Tuning an antibody against an inorganic diphosphatase

The starting design was an antibody Fv set against a helix and neighbouring loops of an inorganic diphosphatase from Eubacteriales.

Target: MSNERVIDACRLYCEENNLLHEYSVFLEQEEALQTGKQYLGKVINVTVDRPLGSHHPKHSDIVYPVNYGYCDEVFAADGEPQDVYILGIYEPISVFKGRVIAVIRRFDDVENKWVVCPDEYIFTKEEIAEATEFQERYFKTEILMQGDF

Starting design: VH: EVQLQESGPSLVKPSQTLSLTCSVTGDSVTIGSWSWIRKFPGNKLEYMGYITYFGSTYYHPSLKSRISITRDTSKNQYYLQLNSVTTEDTATYYCASNPVGVWGAGTTVTVSS VL: DIVLTQSPATLSVTPGDSVSLSCRASQSVGSYLHWYQQKSHESPRLLIKYASELLSGIPSRFSGSGSGTDFTLSINSVETEDFGMYFCQQTETSSFTFGGGTKLEIK

Predicted structure:
Amino acid sequence: MSNERVIDACRLYCEENNLLHEYSVFLEQEEALQTGKQYLGKVINVTVDRPLGSHHPKHSDIVYPVNYGYCDEVFAADGEPQDVYILGIYEPISVFKGRVIAVIRRFDDVENKWVVCPDEYIFTKEEIAEATEFQERYFKTEILMQGDF
Amino acid sequence: EVQLQESGPSLVKPSQTLSLTCSVTGDSVTIGSWSWIRKFPGNKLEYMGYITYFGSTYYHPSLKSRISITRDTSKNQYYLQLNSVTTEDTATYYCASNPVGVWGAGTTVTVSS
Amino acid sequence: DIVLTQSPATLSVTPGDSVSLSCRASQSVGSYLHWYQQKSHESPRLLIKYASELLSGIPSRFSGSGSGTDFTLSINSVETEDFGMYFCQQTETSSFTFGGGTKLEIK
Repeated sequence: MSNERVIDACRLYCEENNLLHEYSVFLEQEEALQTGKQYLGKVINVTVDRPLGSHHPKHSDIVYPVNYGYCDEVFAADGEPQDVYILGIYEPISVFKGRVIAVIRRFDDVENKWVVCPDEYIFTKEEIAEATEFQERYFKTEILMQGDF
Repeated sequence: EVQLQESGPSLVKPSQTLSLTCSVTGDSVTIGSWSWIRKFPGNKLEYMGYITYFGSTYYHPSLKSRISITRDTSKNQYYLQLNSVTTEDTATYYCASNPVGVWGAGTTVTVSS
Repeated sequence: DIVLTQSPATLSVTPGDSVSLSCRASQSVGSYLHWYQQKSHESPRLLIKYASELLSGIPSRFSGSGSGTDFTLSINSVETEDFGMYFCQQTETSSFTFGGGTKLEIK
């Protein structure tokens, strides 16, 4: 059986079982992951809308331990700007230009999160996990860095 | 602008605990990650471990049973404690900020009877 | 532990020569391989992070390449200020390791 026939059978199965939305979400997640892979090692501009020390708008007991924002140049799977954690800046800021060092893949969400840092910093997966755990603890995640592709 | 300075004994006897201090100026020791690295005779470097911004510690597996890295915000210092030293722990010890480019000048420690 | 093997141990050259320094890892480290320079009586200085990313202020005659297990630091037209020790470091695992170093010396 050819790979094309297997793919067609999977698509037909999804249609017959009302799973086309789930299939569409899967394809969007894979596309977003490939976009993140393209940006690893690249410098991007980030607008900070959740500065270090600010409170989460819906969960006031959550304080951002890092600067968090978005990149207008890239859109996530849901059509919104790509969300970005900023590591290595230990004061609140409003804008940042930094290098993408990781993609945080969420298996139970349509969005991935990116991580940037200043040129002079090196971060490990363990450090990234620790810095982002305040928000990522609620998801099933995988941290992907340039060497993971 | 960040400066690091190691201090401590230059001579320690076998089986004793080596204790070193890194004094930090130009930044707070509670911000960023802070490391200890050593250079053996013969120019071999060993990354001993670090303490993160959040206070977690990560140690080289060969040292994990006898190393401790801690910090003191009131003095803006962080510390290395290495228990049960042997002559094989003779080295130049460096403190360093989060892994990029800013190292102390180093302090040479000899372990000898 | 991930072992990093640097070769050659010593490289004797004349200023103006172009050179390549090798770092080979015992298992894949992806691109999590960094290069340091250490001159006599100085602390190490980071030159290149993530295999190929040159830090600000480092001369463009330095470059890095490789991924996985085989990495190269290249110096195009060595200058007298470049002599010293060069170390590679991996950060793929939390038990960071350094290579044994390459001494770049004047012929």

Residues are numbered sequentially along each chain, and those not labelled heavy or light belong to the target. All structures and mutation effects here were computed, not measured.

The heavy chain faced the acidic helix, with heavy Ser33 hydrogen bonding to Glu127, and heavy Thr52 and Ser56 to Glu130. Heavy Phe54 lay against Pro65, Glu130 and Ala131. The light chain surrounded Ile122, touched Met145 and formed a salt bridge from light Glu53 to Arg99. Each trial mutated the template, meaning the best design so far, beginning with this one.

1. With light Ser94→Asp, predicted binding came out far weaker than for the template. The serine, in CDR-L3, had rested against Glu126. The variant had no reliable pose, but repulsion between neighbouring carboxylates is a plausible cause.

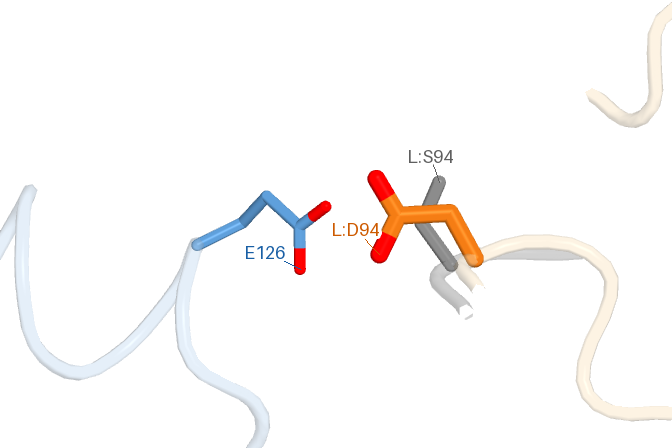
Light Ser94→Asp overlaid beside Glu126, with the old side chain gray, the new one orange and target residues blue. Each close-up shows one of several predicted models, with close polar atoms joined by dashes; the description keeps to bonds found in a majority of the models.

2. The form carrying heavy Ser56→Ala, heavy Val100→Ala and light Ser31→Gly was predicted to grip much less tightly. Heavy Ser56 had bonded to Glu130, heavy Val100 had touched Glu120, and light Ser31 had grazed Gln146 and Gly147. Trimming them removed hydroxyls and bulk, and no dependable pose remained to show which loss mattered.

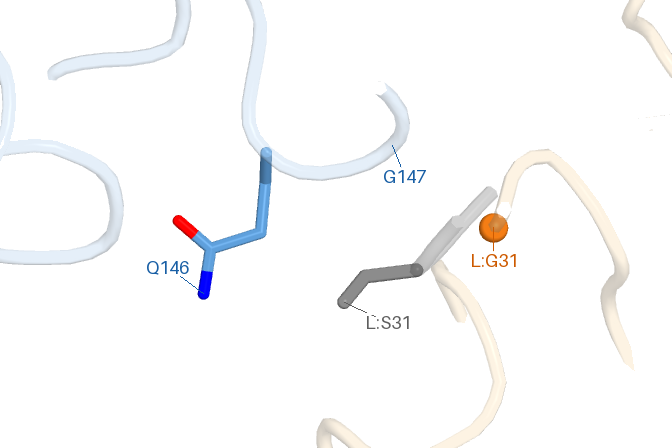
Light Ser31→Gly near Gln146 and Gly147.

3. Heavy Ser33→Arg gave a binder predicted to be far looser. This CDR-H1 serine had hydrogen bonded to Glu127. Arginine might seem a natural partner for glutamate, but the complex could not be modelled with confidence, perhaps because the long side chain lacked room.

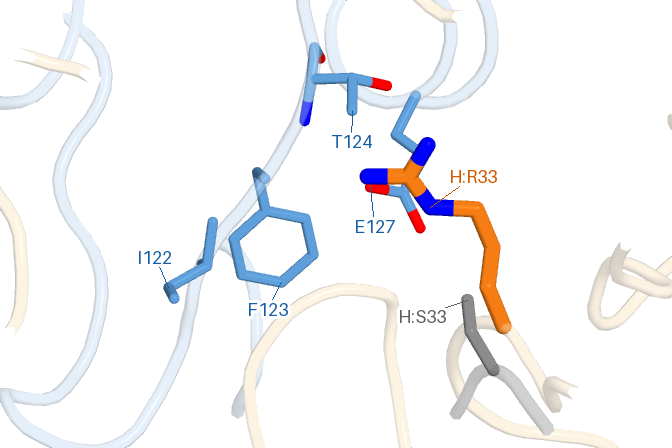
Heavy Ser33→Arg overlaid near Ile122, Phe123, Thr124 and Glu127.

4. With heavy Tyr58→Phe, light Lys49→Pro and light Ser56→Arg, the predicted grip was much worse. Heavy Tyr58 had leaned on Glu126, while light Ser56 had no lasting contact. Light Lys49, a framework residue, had touched Ile122 and bonded to the Asp119 backbone. Proline cannot donate that bond and may distort the framework, though the uncertain pose left the blame unassigned.

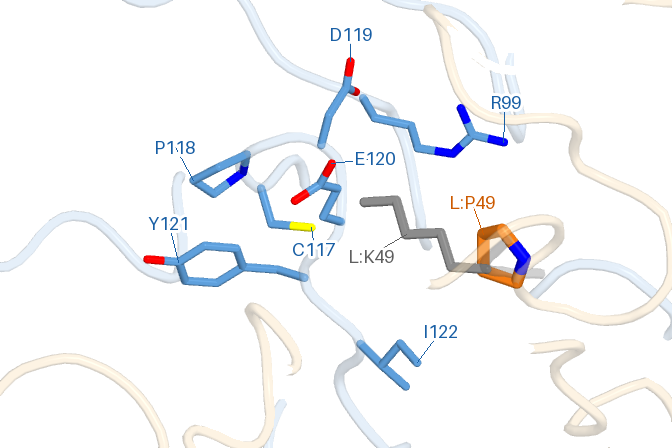
Light Lys49→Pro near Arg99, Asp119 and Ile122.

5. With heavy Pro99→Met and light Leu54→Asp, computed binding came out far weaker. The CDR-H3 proline had only brushed Ile122, and the CDR-L2 leucine had no stable contact. No convincing pose emerged, and the old contacts do not explain the drop.

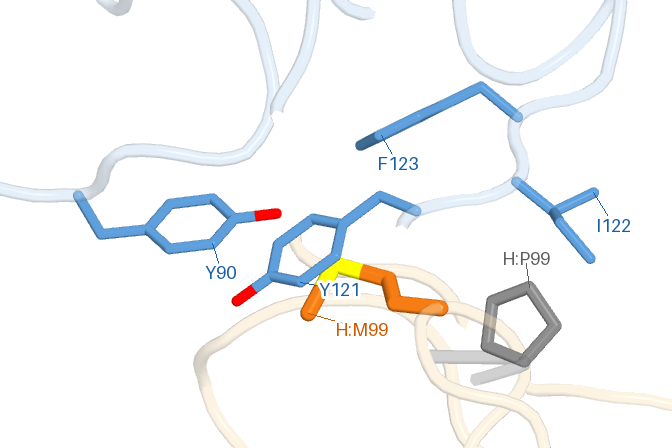
Heavy Pro99→Met near Tyr121, Ile122 and Phe123.

6. The heavy Ile31→Asn, light Tyr32→Gln form was predicted to grip more tightly and became the template. Heavy Asn31 lay against Tyr90, as isoleucine had. Light Gln32 kept the Met145 contact and added a hydrogen bond to the Gln146 backbone. Light Ser31 also gained a backbone bond with Gln146, and light Glu92 a salt bridge with Lys125. A flexible amide may suit this loop's backbone, although neither mutation was tested alone.

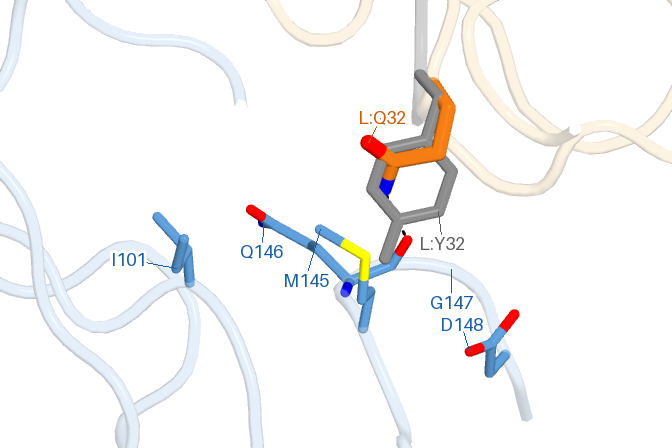
Light Tyr32→Gln near Met145, Gln146 and Gly147.

7. Heavy Phe54→Thr, light Ser31→Thr and light Tyr50→Ser together made the modelled binder looser. Heavy Thr54 lost the ring's contacts with Pro65, Glu130 and Ala131. Light Ser50 gave up Arg99 and scarcely reached Ile122, from which light His34 also parted. Light Thr31 still bonded to the Gln146 backbone, but light Gln32 no longer did. Losing the aromatic surfaces probably contributed.

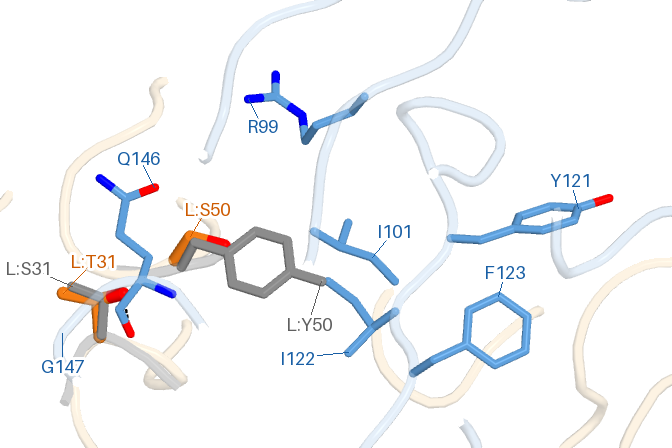
Light Ser31→Thr and light Tyr50→Ser near Arg99, Ile122 and Gln146.

8. With light Ser31→Asp, the predicted grip was about the same, and the template was kept. The residue moved its backbone-directed bond from Gln146 to Gly147. The bond from light Gln32 and the Lys125 salt bridge disappeared, but so did the proximity of light Glu53 to similarly charged Asp119. These shifts may have roughly cancelled.

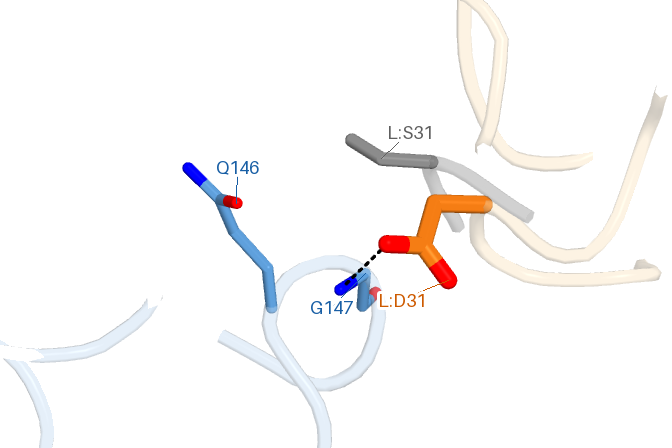
Light Ser31→Asp beside Gln146 and Gly147.

9. With heavy Ser56→Tyr and light Ser94→Pro, predicted binding came out far weaker. In the template, these serines hydrogen bonded to Glu130 and Glu126 respectively. Their replacements touched the same glutamates without bonding, and light Tyr50 slipped off Arg99. Mere contact seemed a poor substitute for a well-placed hydroxyl.

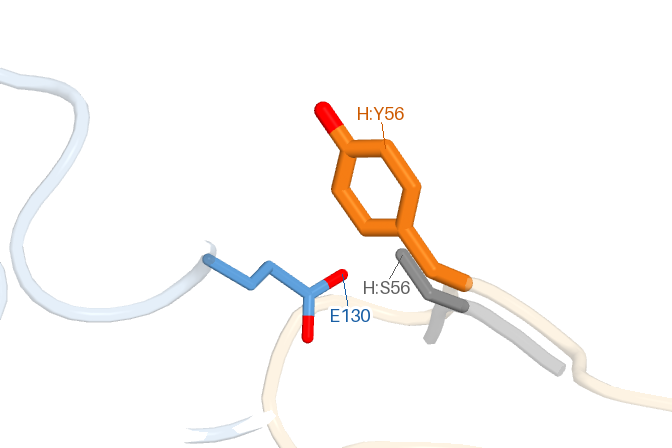
Heavy Ser56→Tyr beside Glu130.

10. The heavy Asn31→Tyr, heavy Phe54→Lys form was expected to grip less tightly. Heavy Tyr31 stayed against Tyr90, but heavy Lys54 only skimmed Pro65 and made no salt bridge with Glu130. Heavy Tyr58 gained a bond to Glu130, apparently too little compensation. As in trial 7, the lost ring was a likely culprit.

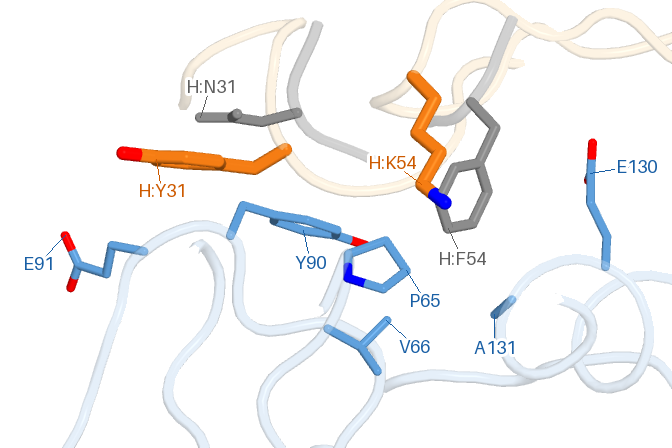
Heavy Phe54→Lys and heavy Asn31→Tyr near Pro65, Tyr90, Glu130 and Ala131.

11. Heavy Tyr53→Gln gave a binder predicted to be tighter, and it was carried forward. Both side chains sat against Tyr90, so the contacts do not explain the gain. This CDR-H2 position evidently did not need a ring.

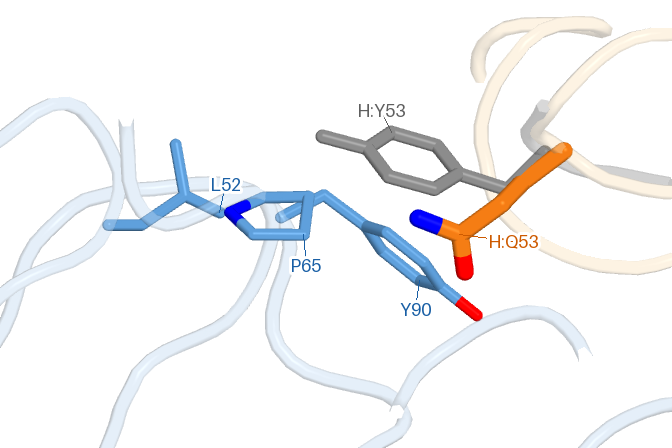
Heavy Tyr53→Gln near Leu52, Pro65 and Tyr90.

12. With heavy Asn31→Ile and light Gln32→Asn, the modelled grip was much worse, with no trustworthy pose. Isoleucine had already sat against Tyr90 in the starting design, so suspicion falls more on light Asn32. One carbon shorter than glutamine, it may have been unable to reach both Met145 and the Gln146 backbone.

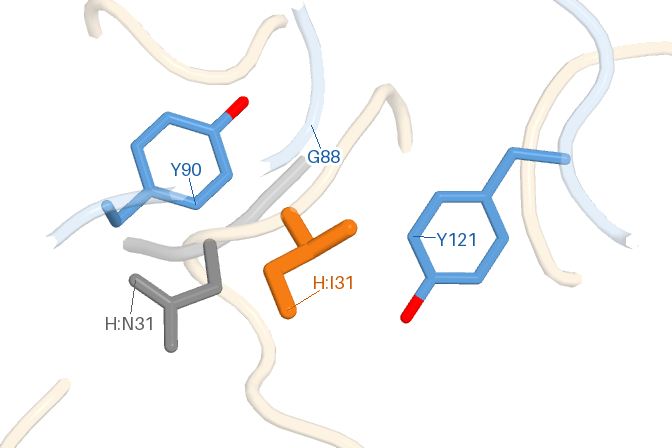
Heavy Asn31→Ile near Gly88, Tyr90 and Tyr121.

13. With heavy Pro99→Asn, predicted binding came out stronger, making this the template. Where proline had hardly met Ile122, asparagine bonded to its backbone, touched Phe123 and bonded to Glu127. Light Tyr50 reached Met145 and light Thr91 reached Thr124, while heavy Asn98 lost its Ile122 bond and heavy Tyr50 left Glu127. Unlike proline, asparagine has a backbone NH. Methionine in trial 5 had one too, so the side-chain amide may matter, though that trial also changed light Leu54.

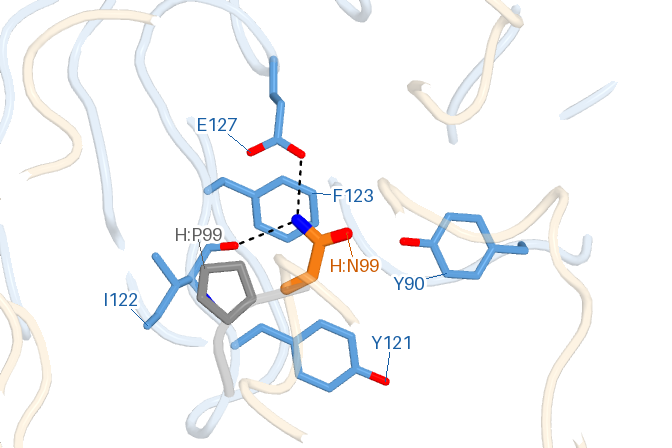
Heavy Pro99→Asn overlaid near Ile122, Phe123 and Glu127.

14. The form with heavy Thr52→Ser, light Glu92→Asp and light Ser95→Pro was predicted to grip more tightly and was kept. Heavy Ser52 retained the Glu130 bond with less packing. Light Asp92 still bridged to Lys125 and remained near acidic Asp148, while light position 95 stayed clear of the target. Heavy Tyr50 regained Glu127 and bonded to Glu126, against which light Ser94 no longer packed. A subtle repositioning may have helped, but no single mutation can be credited.

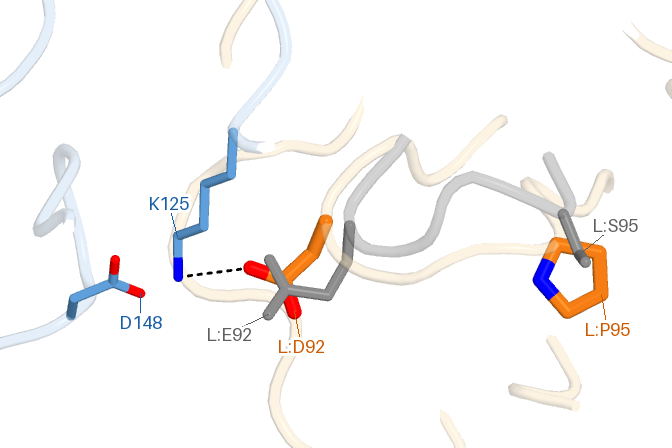
Light Glu92→Asp and light Ser95→Pro near Lys125 and Asp148.

That last design was the best overall, with a confidently modelled interface and far better predicted binding than the start.

Final design: VH: EVQLQESGPSLVKPSQTLSLTCSVTGDSVTNGSWSWIRKFPGNKLEYMGYISQFGSTYYHPSLKSRISITRDTSKNQYYLQLNSVTTEDTATYYCASNNVGVWGAGTTVTVSS VL: DIVLTQSPATLSVTPGDSVSLSCRASQSVGSQLHWYQQKSHESPRLLIKYASELLSGIPSRFSGSGSGTDFTLSINSVETEDFGMYFCQQTDTSPFTFGGGTKLEIK

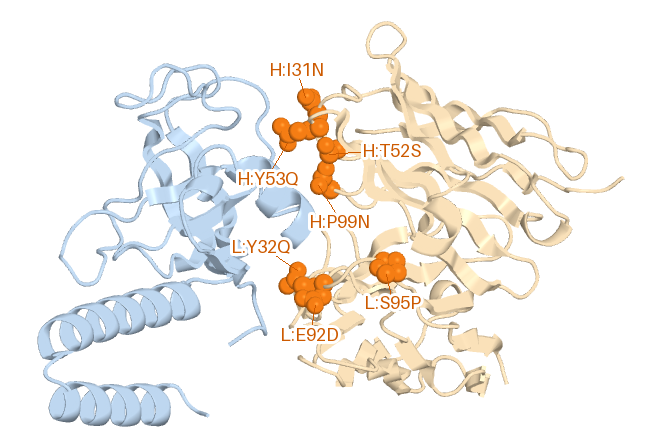
The final complex, with the target pale blue, the binder pale orange and side chains that differ from the start as orange spheres.

For this target, the predictions favor hydroxyls along the acidic helix: serines at heavy 33, 52 and 56 and light 94, supported by heavy Tyr50 and Tyr58. They favor amides that reach the target's backbone, with heavy Asn99 at Ile122 and light Gln32 at Gln146. Heavy Asn31 and Gln53 suited Tyr90. The best models kept rings at heavy 54, over Pro65 and Ala131, and light 50, over Ile122, along with light Lys49 by Asp119 and acids at light 53 and 92 facing Arg99 and Lys125.

The clearest things to avoid are an acid at light 94 and arginine at heavy 33. Combined mutations also argue, less directly, against removing those rings, shortening light Gln32, replacing heavy Ser56 or putting proline at light 49 or 94.